# Antibody Fv variants against a bAvd-like domain-containing protein

The target is a bAvd-like domain-containing protein from the Parcubacteria group.

Target sequence (residues cited without a prefix): MKEEKKEAPIYLKFYLLIKELDKMVENFPKHQKYTLGNQTLEMAWDCIDLVIEANNASFYQKKHKISELSDCFDKLKIRLRMSQELGLISTGQFAHIQSEYMSEIGEMIGGWWKWSLDPKNNKKIISYEYI

Starting Fv (heavy chain H: and light chain L:, each numbered sequentially): VH: QVQLVQSGAEVKKPGASVKVSCKASGYSSFNRRIHWVRQAPGQGLEWIGYIKLGSGKTYYNQKFKNRVTMTRDTSTSTAYMELSRLRSEDTAVYYCARLPFLFIGDDSDRAIWGQGTTLTVSS VL: DIQMTQSPSSLSASVGDRVTITCKASQSLGLFGGNALNWYQQKPGKAPKLLIYAASKLESGVPSRFSGSGSGTDFTLTISPVQAEDFATYYCQQSKAKPYTFGAGTKLELK

Here is the predicted structure of the unmutated complex.
Amino acid sequence: MKEEKKEAPIYLKFYLLIKELDKMVENFPKHQKYTLGNQTLEMAWDCIDLVIEANNASFYQKKHKISELSDCFDKLKIRLRMSQELGLISTGQFAHIQSEYMSEIGEMIGGWWKWSLDPKNNKKIISYEYI
Amino acid sequence: QVQLVQSGAEVKKPGASVKVSCKASGYSSFNRRIHWVRQAPGQGLEWIGYIKLGSGKTYYNQKFKNRVTMTRDTSTSTAYMELSRLRSEDTAVYYCARLPFLFIGDDSDRAIWGQGTTLTVSS
Amino acid sequence: DIQMTQSPSSLSASVGDRVTITCKASQSLGLFGGNALNWYQQKPGKAPKLLIYAASKLESGVPSRFSGSGSGTDFTLTISPVQAEDFATYYCQQSKAKPYTFGAGTKLELK
């Protein structure tokens, strides 16, 4: 018998990511802390806002809100890559963020998008209350 | 420990504007929204909106959209709320606050309220 | 906008009593398997103080005599046993959708 894998909800994954990023950004040089660092944190907070908006959206608007979330997440990915390329976070920190958060969040967004395209699911919002 | 400290009481005439400040003492980069809530004498609480301290992005309750402007100064960790074209019914205590984020009760997301700023609008 | 209806508007109680305050939302506050509903206490001349978040979770430092329950549209704050320091006004507040909205308040008075 295989136990069903239980995953944290997508908003909680973003929140935990923000907690880790906050600690990393605290150590940025002052100039980058208040520019790229703050922009990265704000983008991650915007992603949580879009998760909430997509969850609250009507079935007919939900796919558009999930698309907005996907776009915001892509912008967050770029800023995290830039932070690593500028040496503001280590290669080890970047790898940790990718494996613990970004890869799974990307899969959750993709799955949510596919779910939203199926008209049979217009009343099955409960399935994302467990992600 | 983070505290929200607001500017002092204001007395204004109808038609004027008021600008209230809210300084976040103690550095905190987590939950970077400052909400504004008001309470008229003997009345309940009314949400005005919030500002994100990092980006300066705002969300206003539609009731106030054309009369409220929120700004911030990132170098001093201070949020501002300006209310224009004041009326006697704008007489209230104005609070800034950090409100709890959903389902998360960890110490870095603690609810914090400023002490309030009393605004009196009278002719 | 989500309207929040609190009842009663006031009630009287003695120290030691069990009191119950209800809050009804015009739409479900369900969000991610929980409920986006907060309870605040406010004493005269003071800022509100958070008691309960997520409908049922106790804020750090709040006595366990305060409890929240309910789901969807119907929520309850219970104080048992009431203490002398609990005479205050209580507000529910939803954080599911902007604009965030508060109930009109329930004043708890000494009988």

However plausible they look, the structures and binding effects described here are computed predictions, not measurements.

## 1. Asparagine in place of H:Phe103

With asparagine in place of H:Phe103 in CDR-H3, the candidate comes out far behind the starting design in the prediction. The phenylalanine only grazes Tyr11, yet without it the antibody cannot be placed reliably on the target. So slight a contact does not explain the loss; the ring may help shape the loop. Phenylalanine stays.

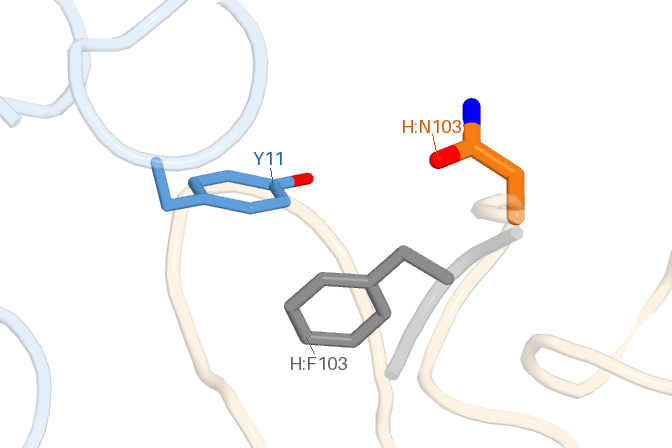
Asparagine in place of H:Phe103 near Tyr11, with the old side chain gray, the new one orange and the target blue. Only one of the repeated predictions is pictured each time, with dashes for its possible hydrogen bonds; some don't hold up in repeat predictions, and the text doesn't count them.

## 2. Isoleucine in place of H:Phe30

Isoleucine in place of H:Phe30, in CDR-H1, puts the candidate far ahead in the prediction. Phenylalanine lies against Tyr15, Ile18, Lys19 and Trp45. Isoleucine keeps these contacts, reaches Asp22 and adds a backbone hydrogen bond to Trp45. The smaller, branched side chain probably lets the loop settle more closely against the target's helices. This becomes the best design so far.

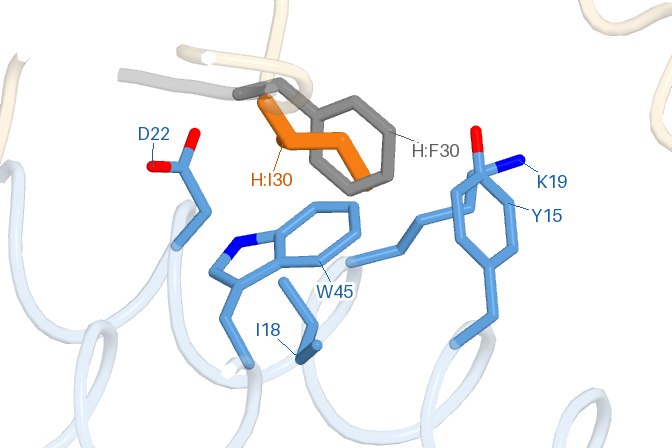
Isoleucine in place of H:Phe30, among Tyr15, Ile18, Lys19, Asp22 and Trp45.

## 3. Asparagine in place of H:Tyr50

This candidate has asparagine in place of H:Tyr50 in CDR-H2, and the prediction leaves it far behind the best design so far. Tyrosine makes only marginal contact with Asp49, while the variant has no dependable binding pose. Direct contacts leave this unexplained, though the large ring may brace neighbouring binder residues. Tyrosine is kept.

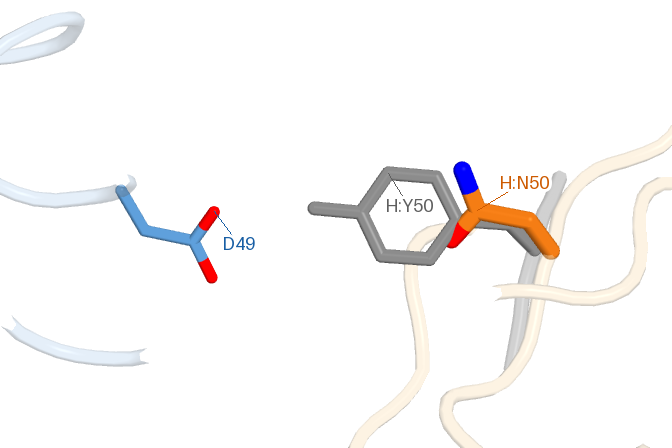
Asparagine in place of H:Tyr50, beside Asp49.

## 4. Isoleucine in place of H:Asp106

In CDR-H3, isoleucine in place of H:Asp106 comes out far behind in the prediction. Aspartate forms a salt bridge with Lys19, which a hydrocarbon side chain cannot do, and the modelled complex becomes uncertain. The lysine's positive charge plausibly needs an acidic partner here, so the aspartate stays.

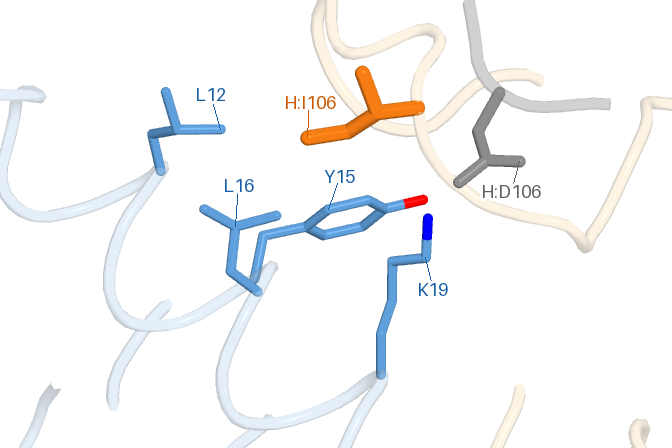
Isoleucine in place of H:Asp106, with Leu12, Tyr15, Leu16 and Lys19.

## 5. Asparagine in place of H:Ser55

The prediction puts asparagine in place of H:Ser55, in CDR-H2, behind the best design so far. Both residues rest against Glu42, but the surroundings change. The backbone hydrogen bond from H:Gly54 moves from Asn38 to Glu42, and new packing appears between H:Lys52 and Glu42 and between L:Lys96 and Asn56. Meanwhile H:Asp106 loses its salt bridge to Lys19, which may outweigh those gains. Serine remains.

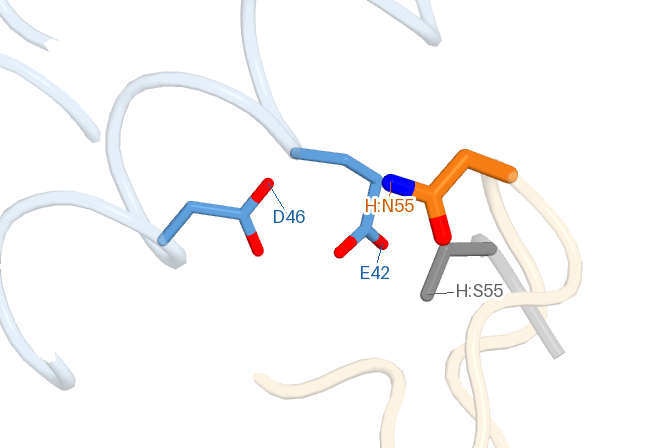
Asparagine in place of H:Ser55, near Glu42 and Asp46.

## 6. Tyrosine in place of H:Phe103

Tyrosine in place of H:Phe103 leaves the candidate far behind in the prediction. In the best design so far, this CDR-H3 phenylalanine sits against Tyr11; with tyrosine, no trustworthy pose emerges. The only addition is a hydroxyl, so an aromatic ring alone is not enough. Together with the asparagine result, this suggests an environment that tolerates polar groups poorly. The replacement is dropped.

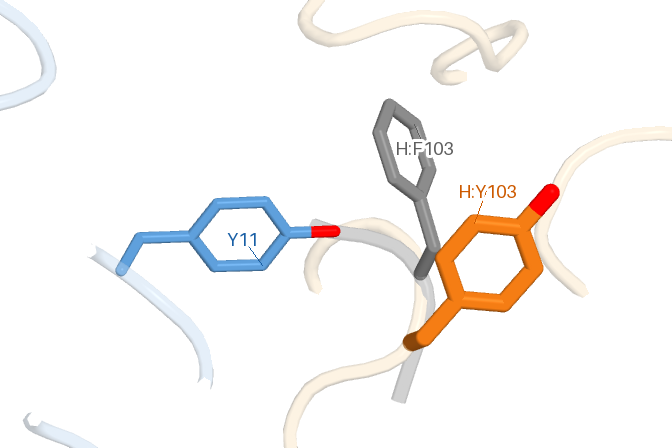
Tyrosine in place of H:Phe103, next to Tyr11.

## 7. Asparagine in place of H:Asp109

With asparagine in place of H:Asp109 in CDR-H3, the candidate comes out ahead in the prediction. Aspartate hardly reaches Tyr15, whereas asparagine lies against it and forms a hydrogen bond to it. H:Asp106 also gains packing with Tyr15, although H:Ile30 loses its contact with Ile18. A neutral amide costs less to bury than a carboxylate and can both donate and accept hydrogen bonds, which may let the loop close around the tyrosine. The replacement is carried forward alongside H:Ile30.

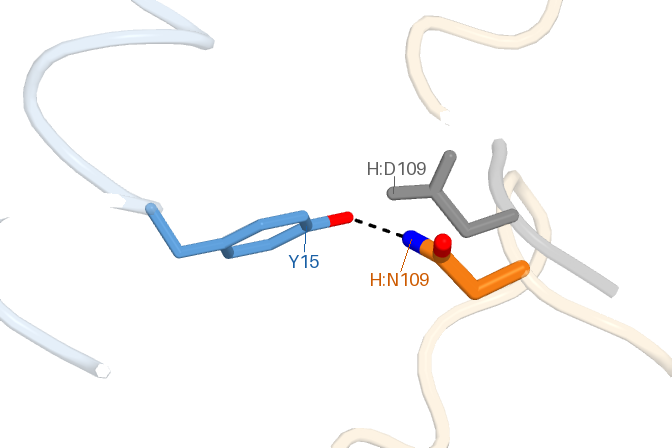
Asparagine in place of H:Asp109, beside Tyr15.

## 8. Tyrosine in place of H:Asp106

A candidate with tyrosine in place of H:Asp106 falls far behind in the prediction. The CDR-H3 aspartate now combines its Lys19 salt bridge with packing and a hydrogen bond at Tyr15. Tyrosine gives no reliable placement of the antibody, just as isoleucine gives none. Since tyrosine can still form hydrogen bonds, the likely need is for negative charge on a compact side chain. Aspartate is retained.

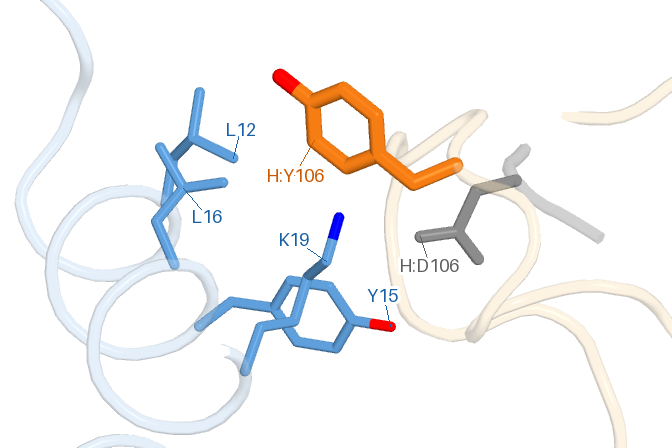
Tyrosine in place of H:Asp106, with Leu12, Tyr15, Leu16 and Lys19.

## 9. Replacements at H:Ile30, H:Lys52 and L:Phe32

This candidate combines phenylalanine in place of H:Ile30 (CDR-H1), isoleucine in place of H:Lys52 (CDR-H2) and tryptophan in place of L:Phe32 (CDR-L1). It comes out far behind in the prediction.

H:Phe30 gives up isoleucine's contacts with Tyr15, Lys19 and Asp22 and merely brushes Leu41. H:Ile52 loses the salt bridges to Asp46 and Asp49 and finds no lasting contact. L:Trp32 covers the same residues as phenylalanine: Tyr11, Val51, Ile52, Asn55 and Ile131. In CDR-H3, H:Phe101 trades target Ile52 for Tyr15, H:Ile104 gains Leu12, and H:Asp106 stops packing against Tyr15. The heavy-chain replacements look the more damaging, but their separate effects cannot be assigned from this candidate. None of the three is kept.

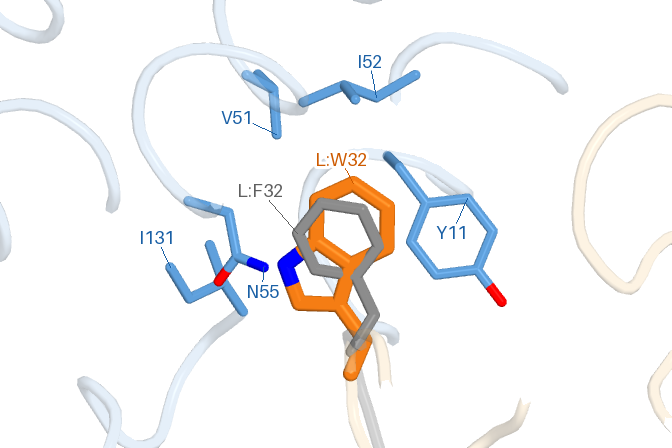
Tryptophan in place of L:Phe32, among Tyr11, Val51, Ile52, Asn55 and Ile131.

## 10. Leucine in place of H:Ile30

Leucine in place of H:Ile30 comes out behind in the prediction. It keeps CDR-H1 against Lys19 and Asp22 and picks up Ile18 and a backbone hydrogen bond to Trp45, but loses Tyr15. Of phenylalanine, leucine and isoleucine, only isoleucine reaches both Tyr15 and Asp22. Shape, including where the side chain branches, therefore seems to matter beyond hydrophobicity. Isoleucine stays.

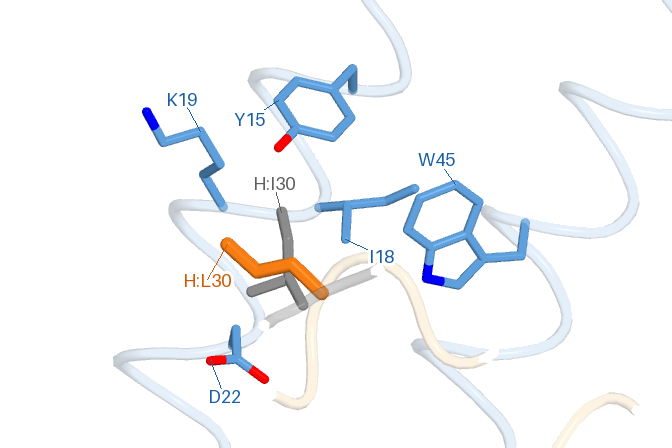
Leucine in place of H:Ile30, among Tyr15, Ile18, Lys19, Asp22 and Trp45.

## 11. Valine in place of H:Asn109

With valine in place of H:Asn109 in CDR-H3, the prediction places the candidate far behind. Asparagine's hydrogen bond and packing with Tyr15 disappear, and valine makes no consistent contact with the target. The antibody shifts, and H:Ile30 loses Lys19 and Asp22. Valine is also uncharged, so asparagine's advantage over aspartate probably depends on its polar amide as well as its neutrality. Asparagine is kept.

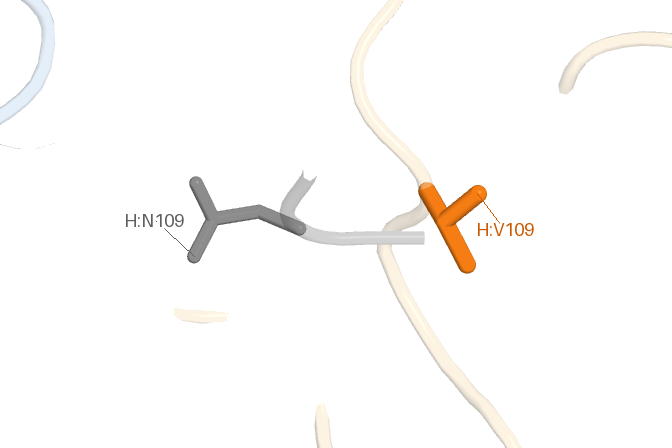
Valine in place of H:Asn109, with the old binder laid onto the new pose and no target residue near enough to draw.

## 12. Replacements at H:Arg33, H:Lys52 and L:Leu31

This candidate combines phenylalanine in place of H:Arg33 (CDR-H1), arginine in place of H:Lys52 (CDR-H2) and methionine in place of L:Leu31 (CDR-L1). It comes out ahead in the prediction.

H:Phe33 exchanges a salt bridge with Asp49 for packing against Trp45. H:Arg52 preserves lysine's bridges to Asp46 and Asp49, adds another to Glu42, hydrogen-bonds to the Glu42 backbone and lies against Trp45. L:Met31 stays peripheral, skimming Ile52 and Tyr128 as well as leucine's neighbours Asn55 and Asn56. Nearby, H:Arg32 gains a hydrogen bond to Asn38.

Arginine's broad guanidinium group can span several acids along a helix, which may free H:33 to offer Trp45 an aromatic partner. No replacement is tested alone, however, so the credit belongs to the set. All three join the best design so far.

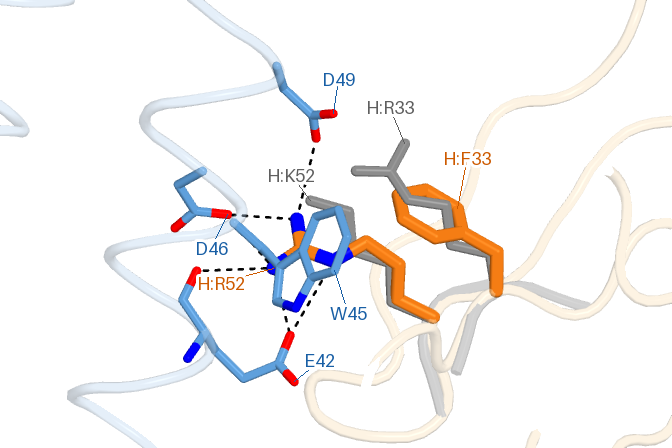
Arginine in place of H:Lys52 and phenylalanine in place of H:Arg33, with Glu42, Trp45, Asp46 and Asp49.

## 13. Threonine in place of L:Phe32

In CDR-L1, threonine in place of L:Phe32 sends the candidate far behind in the prediction. Phenylalanine covers a largely hydrophobic patch formed by Tyr11, Val51, Ile52, Asn55 and Ile131. Threonine instead meets Pro9 and hydrogen-bonds to the Ile131 backbone, while its own backbone bonds to Tyr11.

The antibody changes position: H:Phe101 gains Tyr15 and L:Met31 gains Tyr11, but H:Ile30 leaves Lys19 and Asp22, and H:Arg32 loses Asn38. The new contacts apparently cannot make up for a large buried ring. Phenylalanine remains.

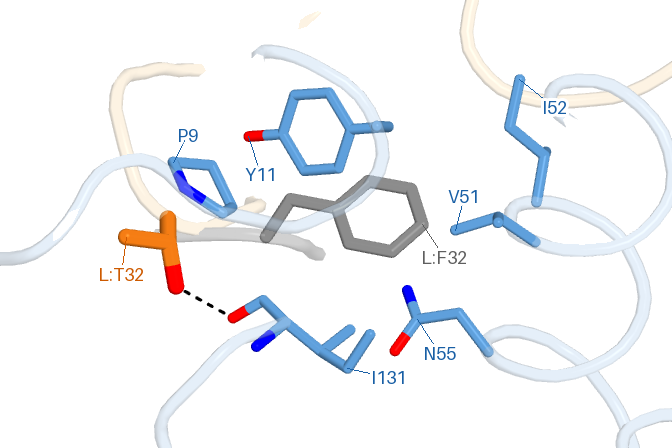
Threonine in place of L:Phe32, with Pro9, Tyr11, Val51, Ile52, Asn55 and Ile131.

## 14. Tryptophan in place of L:Gly30

Tryptophan in place of L:Gly30, in CDR-L1, comes out about level with the best design so far in the prediction. Glycine is just within reach of Tyr128, in a target loop, and tryptophan forms no persistent contact. The added bulk probably faces solvent. The replacement is not adopted.

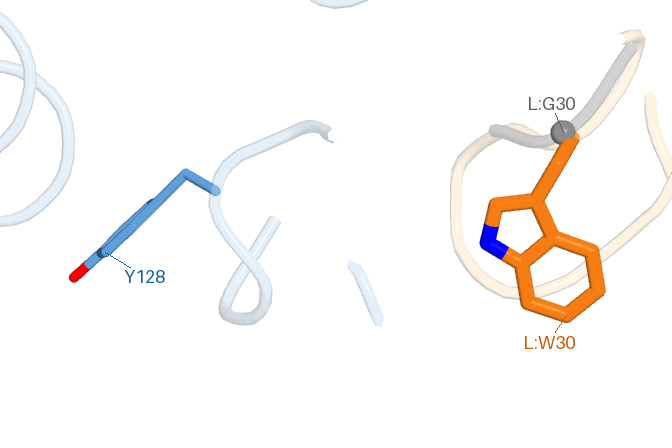
Tryptophan in place of L:Gly30, near Tyr128.

## 15. Isoleucine in place of L:Gly30

With isoleucine in place of L:Gly30, the prediction is again roughly a tie. Glycine's faint contact with Tyr128 gives way to no stable contact at all. Two quite different side chains change little, suggesting that this position lies outside the working interface. Glycine stays.

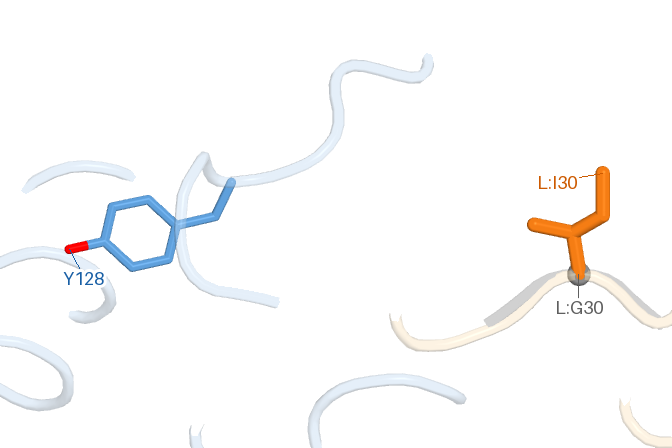
Isoleucine in place of L:Gly30, near Tyr128.

## The resulting design

Candidate 12 is the best overall and comes out far ahead of the start in the prediction, with a confidently modelled interface. It differs from the start by H:Ile30, H:Phe33, H:Arg52, H:Asn109 and L:Met31.

Final Fv: VH: QVQLVQSGAEVKKPGASVKVSCKASGYSSINRFIHWVRQAPGQGLEWIGYIRLGSGKTYYNQKFKNRVTMTRDTSTSTAYMELSRLRSEDTAVYYCARLPFLFIGDDSNRAIWGQGTTLTVSS VL: DIQMTQSPSSLSASVGDRVTITCKASQSLGMFGGNALNWYQQKPGKAPKLLIYAASKLESGVPSRFSGSGSGTDFTLTISPVQAEDFATYYCQQSKAKPYTFGAGTKLELK

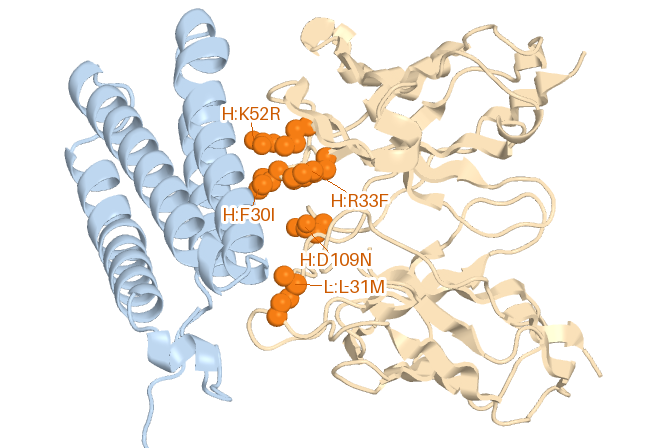
The whole final complex, with the target pale blue, the binder pale orange and the side chains that differ from the start as orange spheres.

## What this target wants from a binder

The predictions favor hydrophobic cover across a mostly helical site. A large ring at L:32 spans Tyr11, Val51 and Ile52, and isoleucine at H:30 fits against Tyr15, Lys19 and Asp22. H:Phe103 meets Tyr11, and H:Phe33 meets Trp45. H:Phe101, H:Leu102 and H:Ile104 complete the modelled packing, although no alternatives are tested there.

They also favor matched polar partners: aspartate at H:106 for Lys19, a neutral amide at H:109 for Tyr15, and positive charge facing Glu42, Asp46 and Asp49. H:Arg52, favored as part of a combination, reaches all three acids, with H:Lys57 assisting at Asp46 and a small serine at H:55 beside Glu42.

The predictions disfavor polar groups at H:103, bulky uncharged residues at H:106, valine at H:109, and small polar residues in place of H:Tyr50 or L:Phe32. Even modest changes, such as leucine at H:30 or asparagine at H:55, carry a predicted cost. Sparse contact does not make a position free to change: added bulk at L:30 makes little predicted difference, whereas asparagine at H:50 leaves the design far behind.